# Mutating a nanobody against a bacterial monooxygenase

A helical glutamate, within reach of two nanobody arginines, stood out at this site on an antibiotic biosynthesis monooxygenase from Gammaproteobacteria. Around it lay more acidic side chains and a hydrophobic patch.

Target: MRKRVIIKSRVKEGVLDRFLPFLEKNLPNVRGFSGCLKVAVLFDSDSRNLIFDEAWLSIKRHRNYLDSIENNGVMDELVSYLESPPKVEYYDHLEL

Starting nanobody: QVQLVETGGGLVQPGGSLKLSCAASGSVSSIIGMGWYRQAPGKQRELVATMFRRGNIISEDSVKGRFTISRDNAKNTVYLQMNSLKPEDTAVYYCNALAREYTFYGYWGQGTQVTVSS

In silico complex, binder last:
């Protein structure tokens, strides 16, 4: 069953100029990762709130991606730009 | 759950040294990074240094070359060696741990005071 993945955090003050190139470099890698269906990045400049809005074939596929970036150092760099730990939420798609 | 205990703060003259220690207990296998933040009176809490489980280190530019983070995996403990201390380093230093299980969790110690004064 397909899963919607919502990841929430807040970007540190003053780092956006470095964060955006980091995202541009890494988004093709997540979009091409096995089981990834969609990735959108939403940002509110007033609050610096950040949302990764993603769709995956399964939770396991998304966890495999998280494991991959933890092992290669991309996770370390991602969290270095954030004020708080990312909050990962999983949802089912309701057919309405 | 993760508990963090800091030790090693105190009063020191400018140019002096202190070594902070932070021991983690509880669900320590979930920790992917540990380090220190500091908060001076009237200021926001700021990162000092973090060491990730993979060994990568991130530190604030103002402390590079003066502060060194290290760890003892057998004791689940990270250390912050602070050399060439300045009055501007005066703050409460908080240990922080980033953990990953179902989602991410941040844990904080109670803090230890560092005062650099003549």
């Amino acid at each position: 069953m397909r899963k919607r993945v919502i990841i929430k955090s807040r970007v540190k003050e003053g780092v956006l100029d470095r964060f955006l190139p980091f995202l541009e470099k890494n988004l093709p890698n997540v979009r091409g990762f096995s089981g990834c269906l969609k990735v959108a990045v939403l940002f509110d400049s007033d609050s610096r709130n950040l949302i990764f809005d993603e769709a995956w074939l399964s939770i396991k596929r998304h966890r495999n991606y998280l494991d991959s970036i933890e092992n290669n150092g991309v996770m370390d760099e991602l969290v270095s730009y954030l004020e708080s730990p990312p909050k990962v939420e999983y949802y089912d798609h309701l057919e309405l | 759950q993760v508990q963090l205990v800091e030790t090693g703060g105190g009063l020191v003259q400018p140019g002096g040294s202190l070594k902070l220690s932070c021991a983690a207990s509880g669900s320590v296998s979930s920790i992917i990074g540990m380090g220190w933040y500091r908060q001076a009176p009237g200021k926001q809490r700021e990162l000092v240094a973090t060491m990730f489980r993979r060994g990568n280190i991130i530190s604030e530019d103002s402390v590079k070359g003066r502060f060194t983070i290290s760890r003892d995996n057998a004791k689940n403990t990270v250390y912050l060696q602070m050399n060439s201390l300045k009055p501007e380093d005066t703050a409460v230093y908080y240990c922080n741990a980033l953990a990953r299980e179902y989602t991410f969790y941040g844990y904080w110690g109670q803090g230890t005071q560092v005062t650099v004064s003549s």

Every structure and binding outcome here was predicted, with no affinity measurements behind it. Numbering is sequential along each chain and follows no antibody scheme. Each mutant was made from, and compared with, the best design so far, and mutations always refer to the nanobody.

## 1. Tyrosine 102 to serine, glycine 106 to glutamine

In CDR3, Tyr102 lay against the target's Arg63 and Tyr90, while Gly106 grazed its Pro85. Predicted binding was essentially unchanged, and neither mutation was kept. Ser102 made only faint contact, and Gln106 settled against Pro85 as the nanobody's Leu98 lost touch with it. Gains and losses may have cancelled.

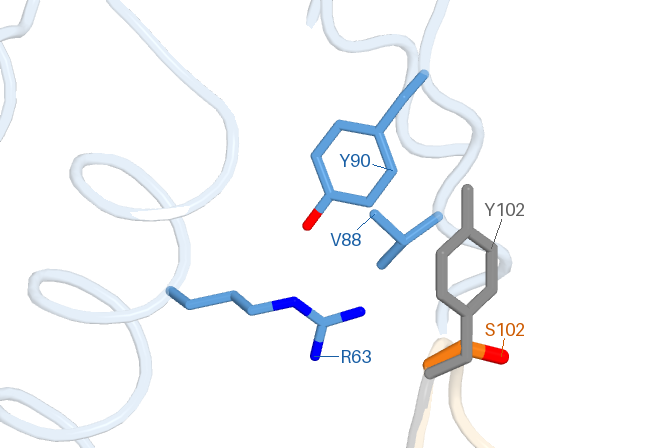
Tyrosine 102 to serine near the target's Arg63, Val88 and Tyr90, with the old side chain gray, the new one orange and target residues blue. Only one of the repeated predictions is pictured each time, with dashes for its possible hydrogen bonds; a bond that most other predictions lack is treated as absent in the text.

## 2. Arginine 100 to leucine

Arg100 in CDR3 formed salt bridges with the target's Asp67 and Glu70. Predicted affinity was lower with leucine. It packed against the target's Arg63 and Leu66, and the neighbouring backbone gained hydrogen bonds to Arg63. That apparently did not repay the lost charge pairing, which included the nanobody's Arg54 bridge to target Asp76.

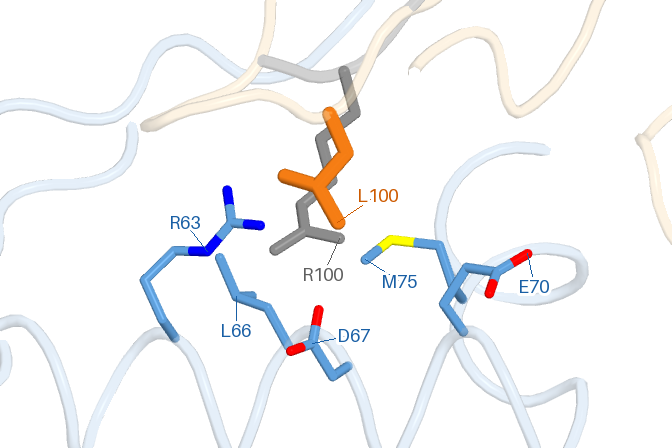
Arginine 100 to leucine beside the target's Arg63, Leu66, Asp67 and Glu70.

## 3. Arginine 100 to asparagine

A shorter, neutral amide replaced the same arginine bridging target Asp67 and Glu70. This mutant was predicted to bind far worse and had no reliable docked structure. Asparagine probably lacked both the reach and the charge to engage those acids.

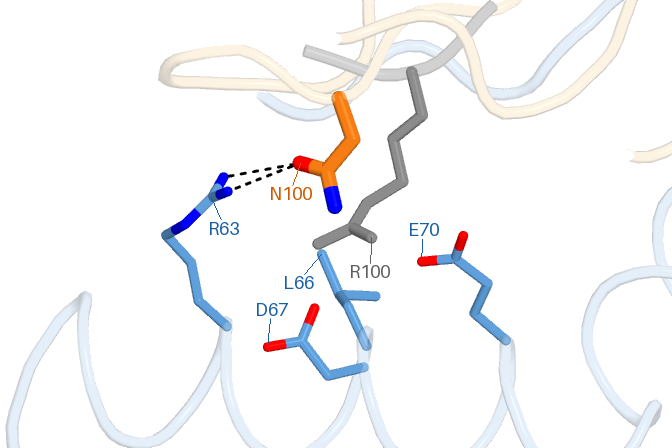
Arginine 100 to asparagine near the target's Asp67 and Glu70.

## 4. Arginine 100 to serine

Next, a small hydroxyl side chain took over the position facing target Asp67 and Glu70. Predicted binding was sharply reduced, and the placement was uncertain. Leucine's milder loss suggests that hydrophobic bulk partly substituted for arginine, whereas small polar residues could not. Arg100 stayed.

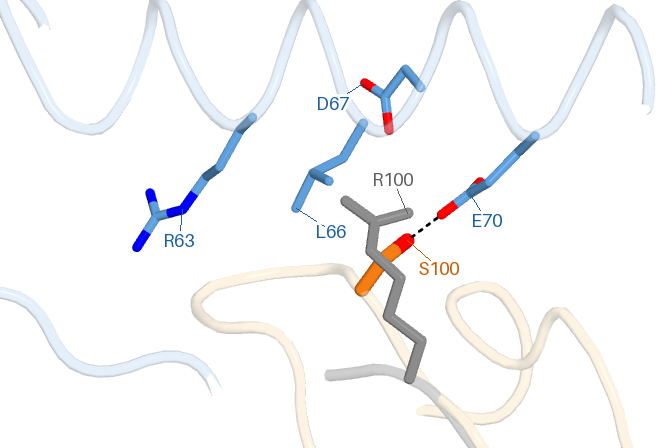
Arginine 100 to serine near the target's Asp67 and Glu70.

## 5. Isoleucine 58 to threonine, threonine 103 to phenylalanine

Ile58 in CDR2 brushed the target's Asp76 and Ser80, and Thr103 in CDR3 hydrogen-bonded to the backbone of its Val88. The pair was predicted to be very harmful, leaving no dependable model of the complex. Phenylalanine has no hydroxyl to offer a backbone, which is a plausible cause, but neither mutation was tested alone.

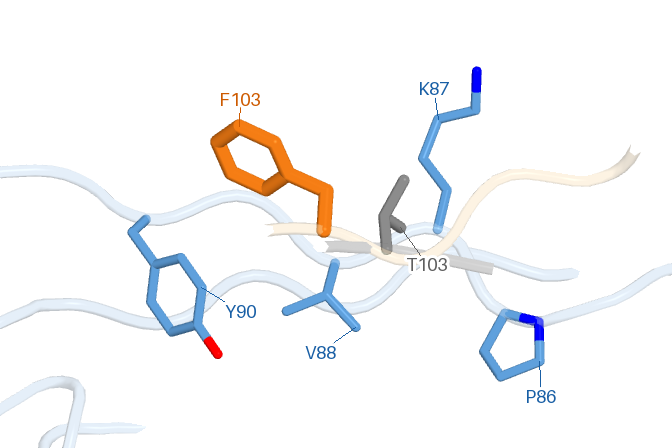
Threonine 103 to phenylalanine beside the target's Pro86, Lys87, Val88 and Tyr90.

## 6. Isoleucine 32 to methionine

Ile32 in CDR1 only just reached the target's Glu70. Methionine was expected to reduce affinity. It pressed more closely on Glu70, but the nanobody shifted. Despite new contacts elsewhere, its Arg53, Thr103 and Phe104 lost their hold on target Glu70, Val88 and Met75, respectively. The longer side chain may have pushed it out of register.

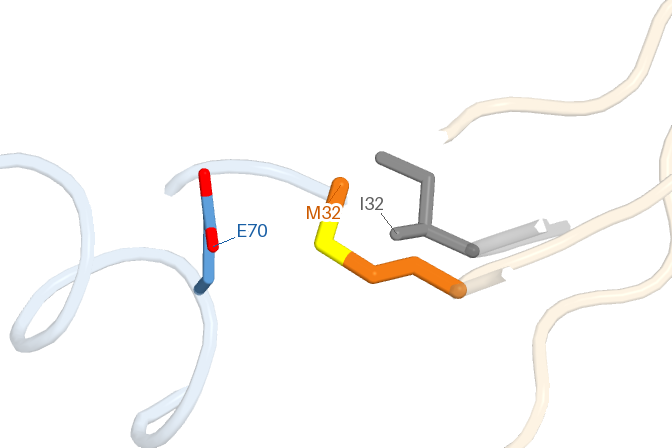
Isoleucine 32 to methionine next to the target's Glu70.

## 7. Phenylalanine 52 to valine, isoleucine 58 to valine

Phe52 in CDR2 covered the target's Asp76 and Val79, with Ile58 skimming Asp76 and Ser80. The double mutant was predicted to bind worse and could not be placed with confidence. Both mutations removed hydrophobic surface, so poorer packing is a reasonable guess, though their shares are unknown.

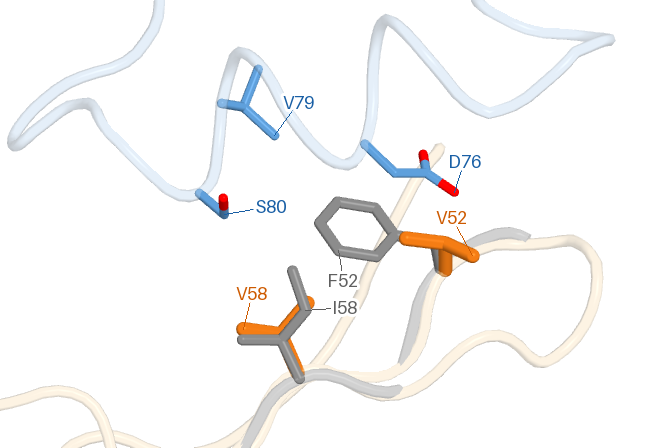
Phenylalanine 52 and isoleucine 58 to valine, laid onto the earlier design's pose near the target's Asp76, Val79 and Ser80.

## 8. Arginine 54 to serine

Arg54 in CDR2 rested on the target's Asn71 and Gly73 and formed a salt bridge with Asp76. Predicted affinity was higher with serine, making this the best design so far. Ser54 hydrogen-bonded to Asp76. A compact donor may have suited this spot better than a long, flexible side chain that is costly to immobilize.

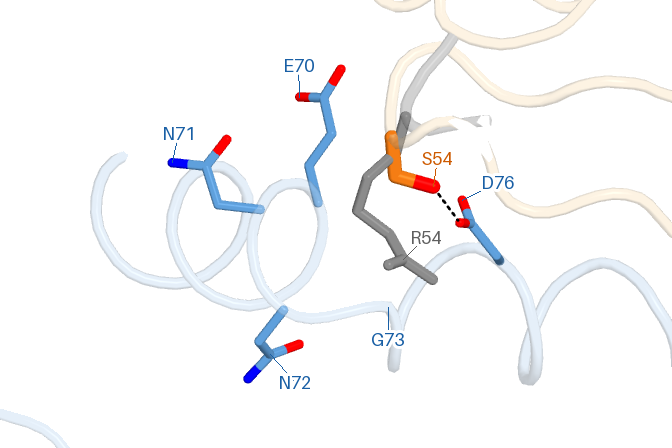
Arginine 54 to serine near the target's Asn71, Gly73 and Asp76.

## 9. Serine 54 to asparagine, tyrosine 102 to tryptophan

Ser54 held that hydrogen bond to target Asp76, and Tyr102 leaned on target Tyr90. Enlarging both greatly reduced predicted binding, and no trustworthy complex emerged. Either larger side chain might have been hard to accommodate. Both were dropped.

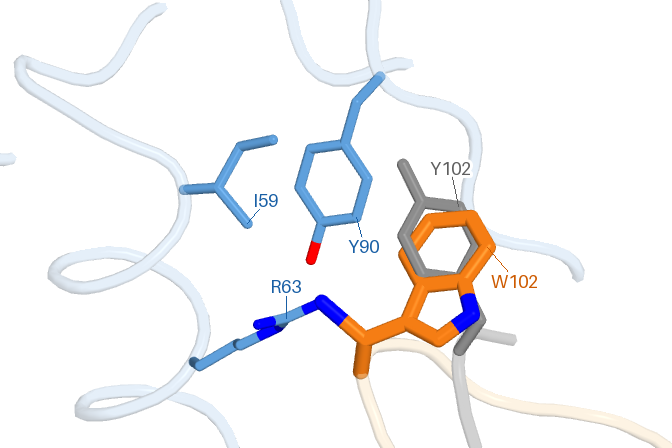
Tyrosine 102 to tryptophan near the target's Ile59, Arg63 and Tyr90.

## 10. Isoleucine 32 to phenylalanine

Ile32 now sat against the target's Glu70. With phenylalanine, predicted affinity was much lower. The ring reached target Glu70 and Met75, but the nanobody shifted and lost the same Arg53, Thr103 and Phe104 interactions as with methionine. Extra size here seemed to displace more valuable contacts.

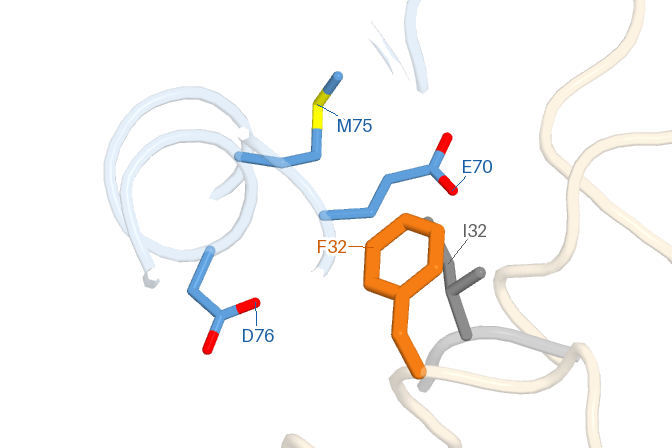
Isoleucine 32 to phenylalanine beside the target's Glu70, Met75 and Asp76.

## 11. Phenylalanine 52 to tyrosine

Phe52 still packed against the target's Asp76 and Val79. Adding a hydroxyl was predicted to be helpful, and Tyr52 joined Ser54 in the best design so far. The ring kept both partners, while the nanobody's Ile58 closed on Asp76 and its Arg100 on Glu70. No new hydrogen bond appeared, so the gain may reflect snugger seating.

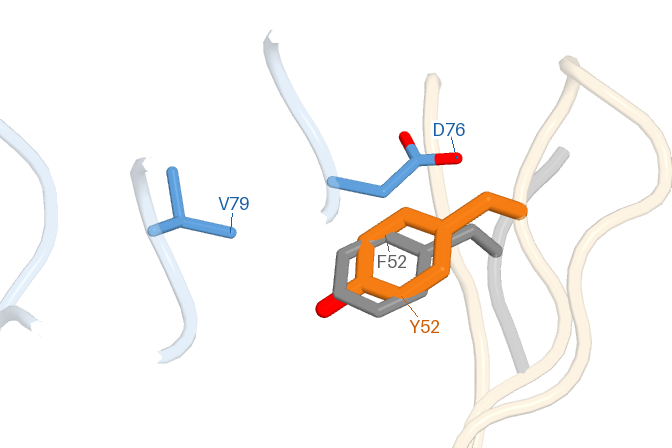
Phenylalanine 52 to tyrosine against the target's Asp76 and Val79.

## 12. Glycine 106 to alanine

Gly106 made only glancing contact with the target's Pro85. The alanine mutant was predicted to bind worse and was discarded, even though its methyl group packed against Pro85. The contacts do not explain this, and simple crowding is doubtful because the larger glutamine had been tolerated alongside Ser102.

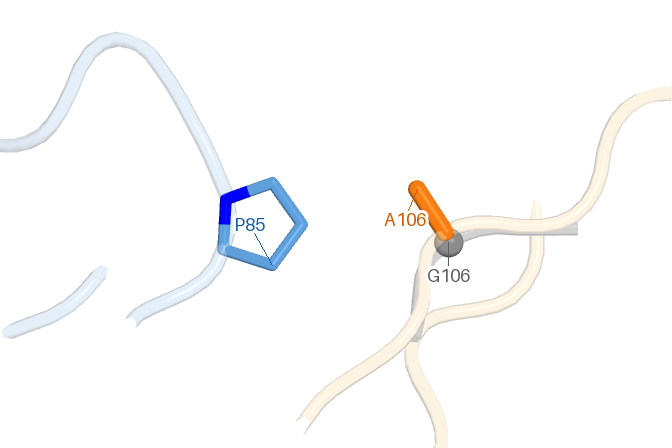
Glycine 106 to alanine next to the target's Pro85.

## 13. Isoleucine 58 to leucine

Ile58 by now rested against the target's Asp76. The swap was predicted to be harmless but offered no clear gain, so isoleucine remained. Leu58 left Asp76 and just skimmed target Ser80, suggesting that the original contact contributed little.

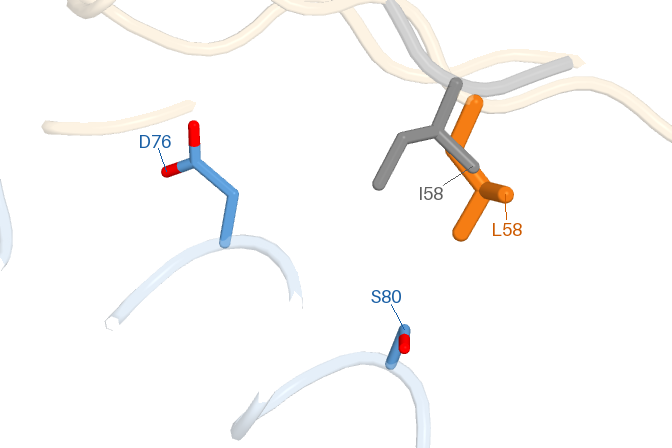
Isoleucine 58 to leucine near the target's Asp76 and Ser80.

## 14. Asparagine 56 to tryptophan

Asn56 in CDR2 donated a hydrogen bond to the target's Asp76. Tryptophan was expected to reduce affinity severely, and the mutant found no convincing binding position. A bulky indole probably could not reproduce the small amide's bond in the space available.

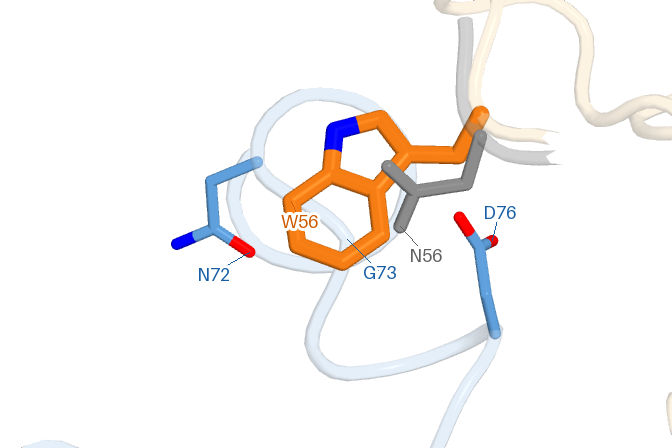
Asparagine 56 to tryptophan, laid onto the earlier design's pose near the target's Asn72, Gly73 and Asp76.

## 15. Tyrosine 102 to serine, phenylalanine 104 to tyrosine

Tyr102 touched the target's Tyr90 and made a backbone hydrogen bond to its Arg63. Phe104 lay on the hydrophobic patch of target Met75, Pro86 and Val88. Predicted binding was improved, and both mutations entered the best design so far.

Tyr104 kept the patch, added packing on target Leu66 and Glu70, and hydrogen-bonded to Glu70. The nanobody's Thr103 gained a bond to the Pro86 backbone, while Ser102 merely brushed Val88 and the loop's backbone bonds to Arg63 disappeared. A ring able to serve both the patch and the acid is an attractive explanation, but serine may also have helped the loop settle.

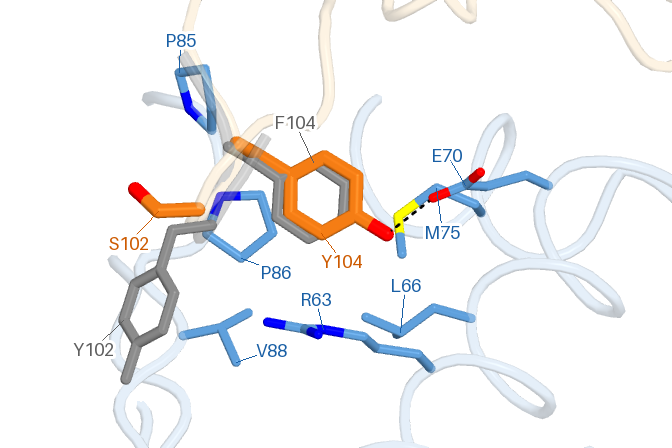
Phenylalanine 104 to tyrosine and tyrosine 102 to serine, with the target's Arg63, Leu66, Glu70, Met75, Pro86 and Val88.

## 16. Arginine 100 to leucine in the updated design

Arg100 now packed on the target's Leu66 and Glu70 and bridged Asp67 and Glu70, while lying close to the like-charged Arg63. Leucine was predicted to bind far worse, this time without a credible docked structure. The salt bridges apparently outweighed any repulsion from Arg63.

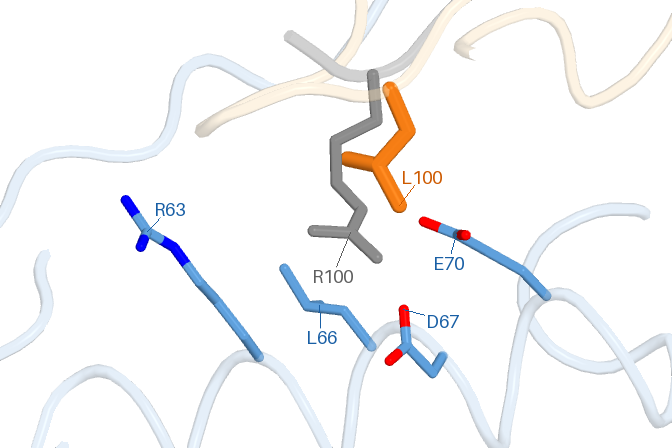
Arginine 100 to leucine, laid onto the earlier design's pose near the target's Arg63, Leu66, Asp67 and Glu70.

## 17. Serine 54 to arginine, tyrosine 104 to phenylalanine

These mutations restored two starting residues. Ser54 had touched the target's Asn71 and bonded to Asp76, and Tyr104 had spanned the hydrophobic patch and bonded to Glu70. Predicted affinity was far lower, and the binding position was unresolved. Losing both hydroxyl groups could account for this, though their separate effects were not resolved.

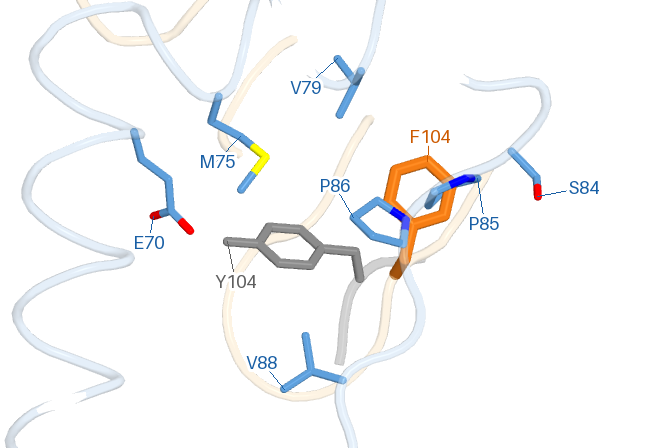
Tyrosine 104 to phenylalanine, laid onto the earlier design's pose near the target's Glu70, Met75, Pro86 and Val88.

## 18. Tyrosine 52 to arginine, arginine 53 to isoleucine

Tyr52 covered the target's Asp76 and Val79, and its neighbour Arg53 paired with Glu70. Together the mutations were predicted to be strongly harmful. Arg52 gained a salt bridge to Asp76, but Ile53 found no stable partner. The nanobody shifted, its Ser54 and Asn56 released Asp76, and its Leu98 left Val79. The new bridge seemingly could not replace that network.

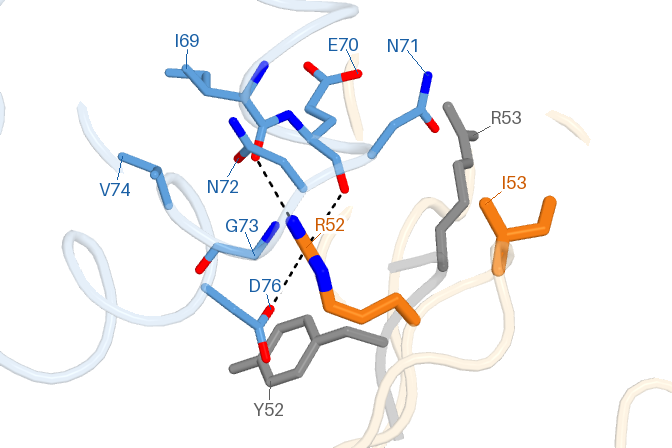
Tyrosine 52 to arginine and arginine 53 to isoleucine near the target's Glu70, Asn71 and Asp76.

## The final design and what the target favored

The best design overall was mutant 15, carrying Tyr52, Ser54, Ser102 and Tyr104. It was predicted to bind far better than the starting nanobody, with a confidently modelled interface.

Final nanobody: QVQLVETGGGLVQPGGSLKLSCAASGSVSSIIGMGWYRQAPGKQRELVATMYRSGNIISEDSVKGRFTISRDNAKNTVYLQMNSLKPEDTAVYYCNALARESTYYGYWGQGTQVTVSS

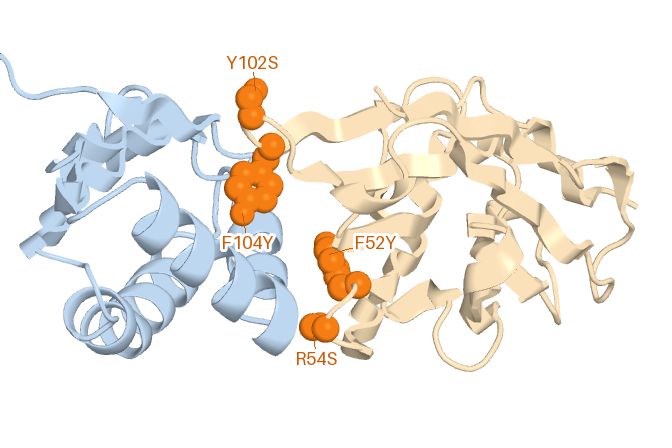
The final complex, with the target pale blue, the nanobody pale orange and side chains that differ from the start as orange spheres.

The predictions favored long, positive side chains facing the target's Asp67 and Glu70. The evidence was clearest for the nanobody's Arg100, with Arg53 also pairing with Glu70. At target Asp76 they favored small neutral donors, Ser54 and Asn56, beside a Tyr52 ring that also covered Val79.

On the hydrophobic side, the favored design laid Tyr104 across target Leu66, Met75, Pro86 and Val88 with its hydroxyl reaching Glu70. Its Thr103 bonded to the target backbone, and its Leu98 packed on Val79 and Pro85. Position 102 did not need a ring in this setting, and position 58 accepted leucine.

The predictions argued against removing Arg100, adding bulk at nanobody positions 32 or 56, and placing alanine at 106. They also gave no reason to chase every possible salt bridge or packing contact, since a new one was repeatedly accompanied by the loss of established interactions.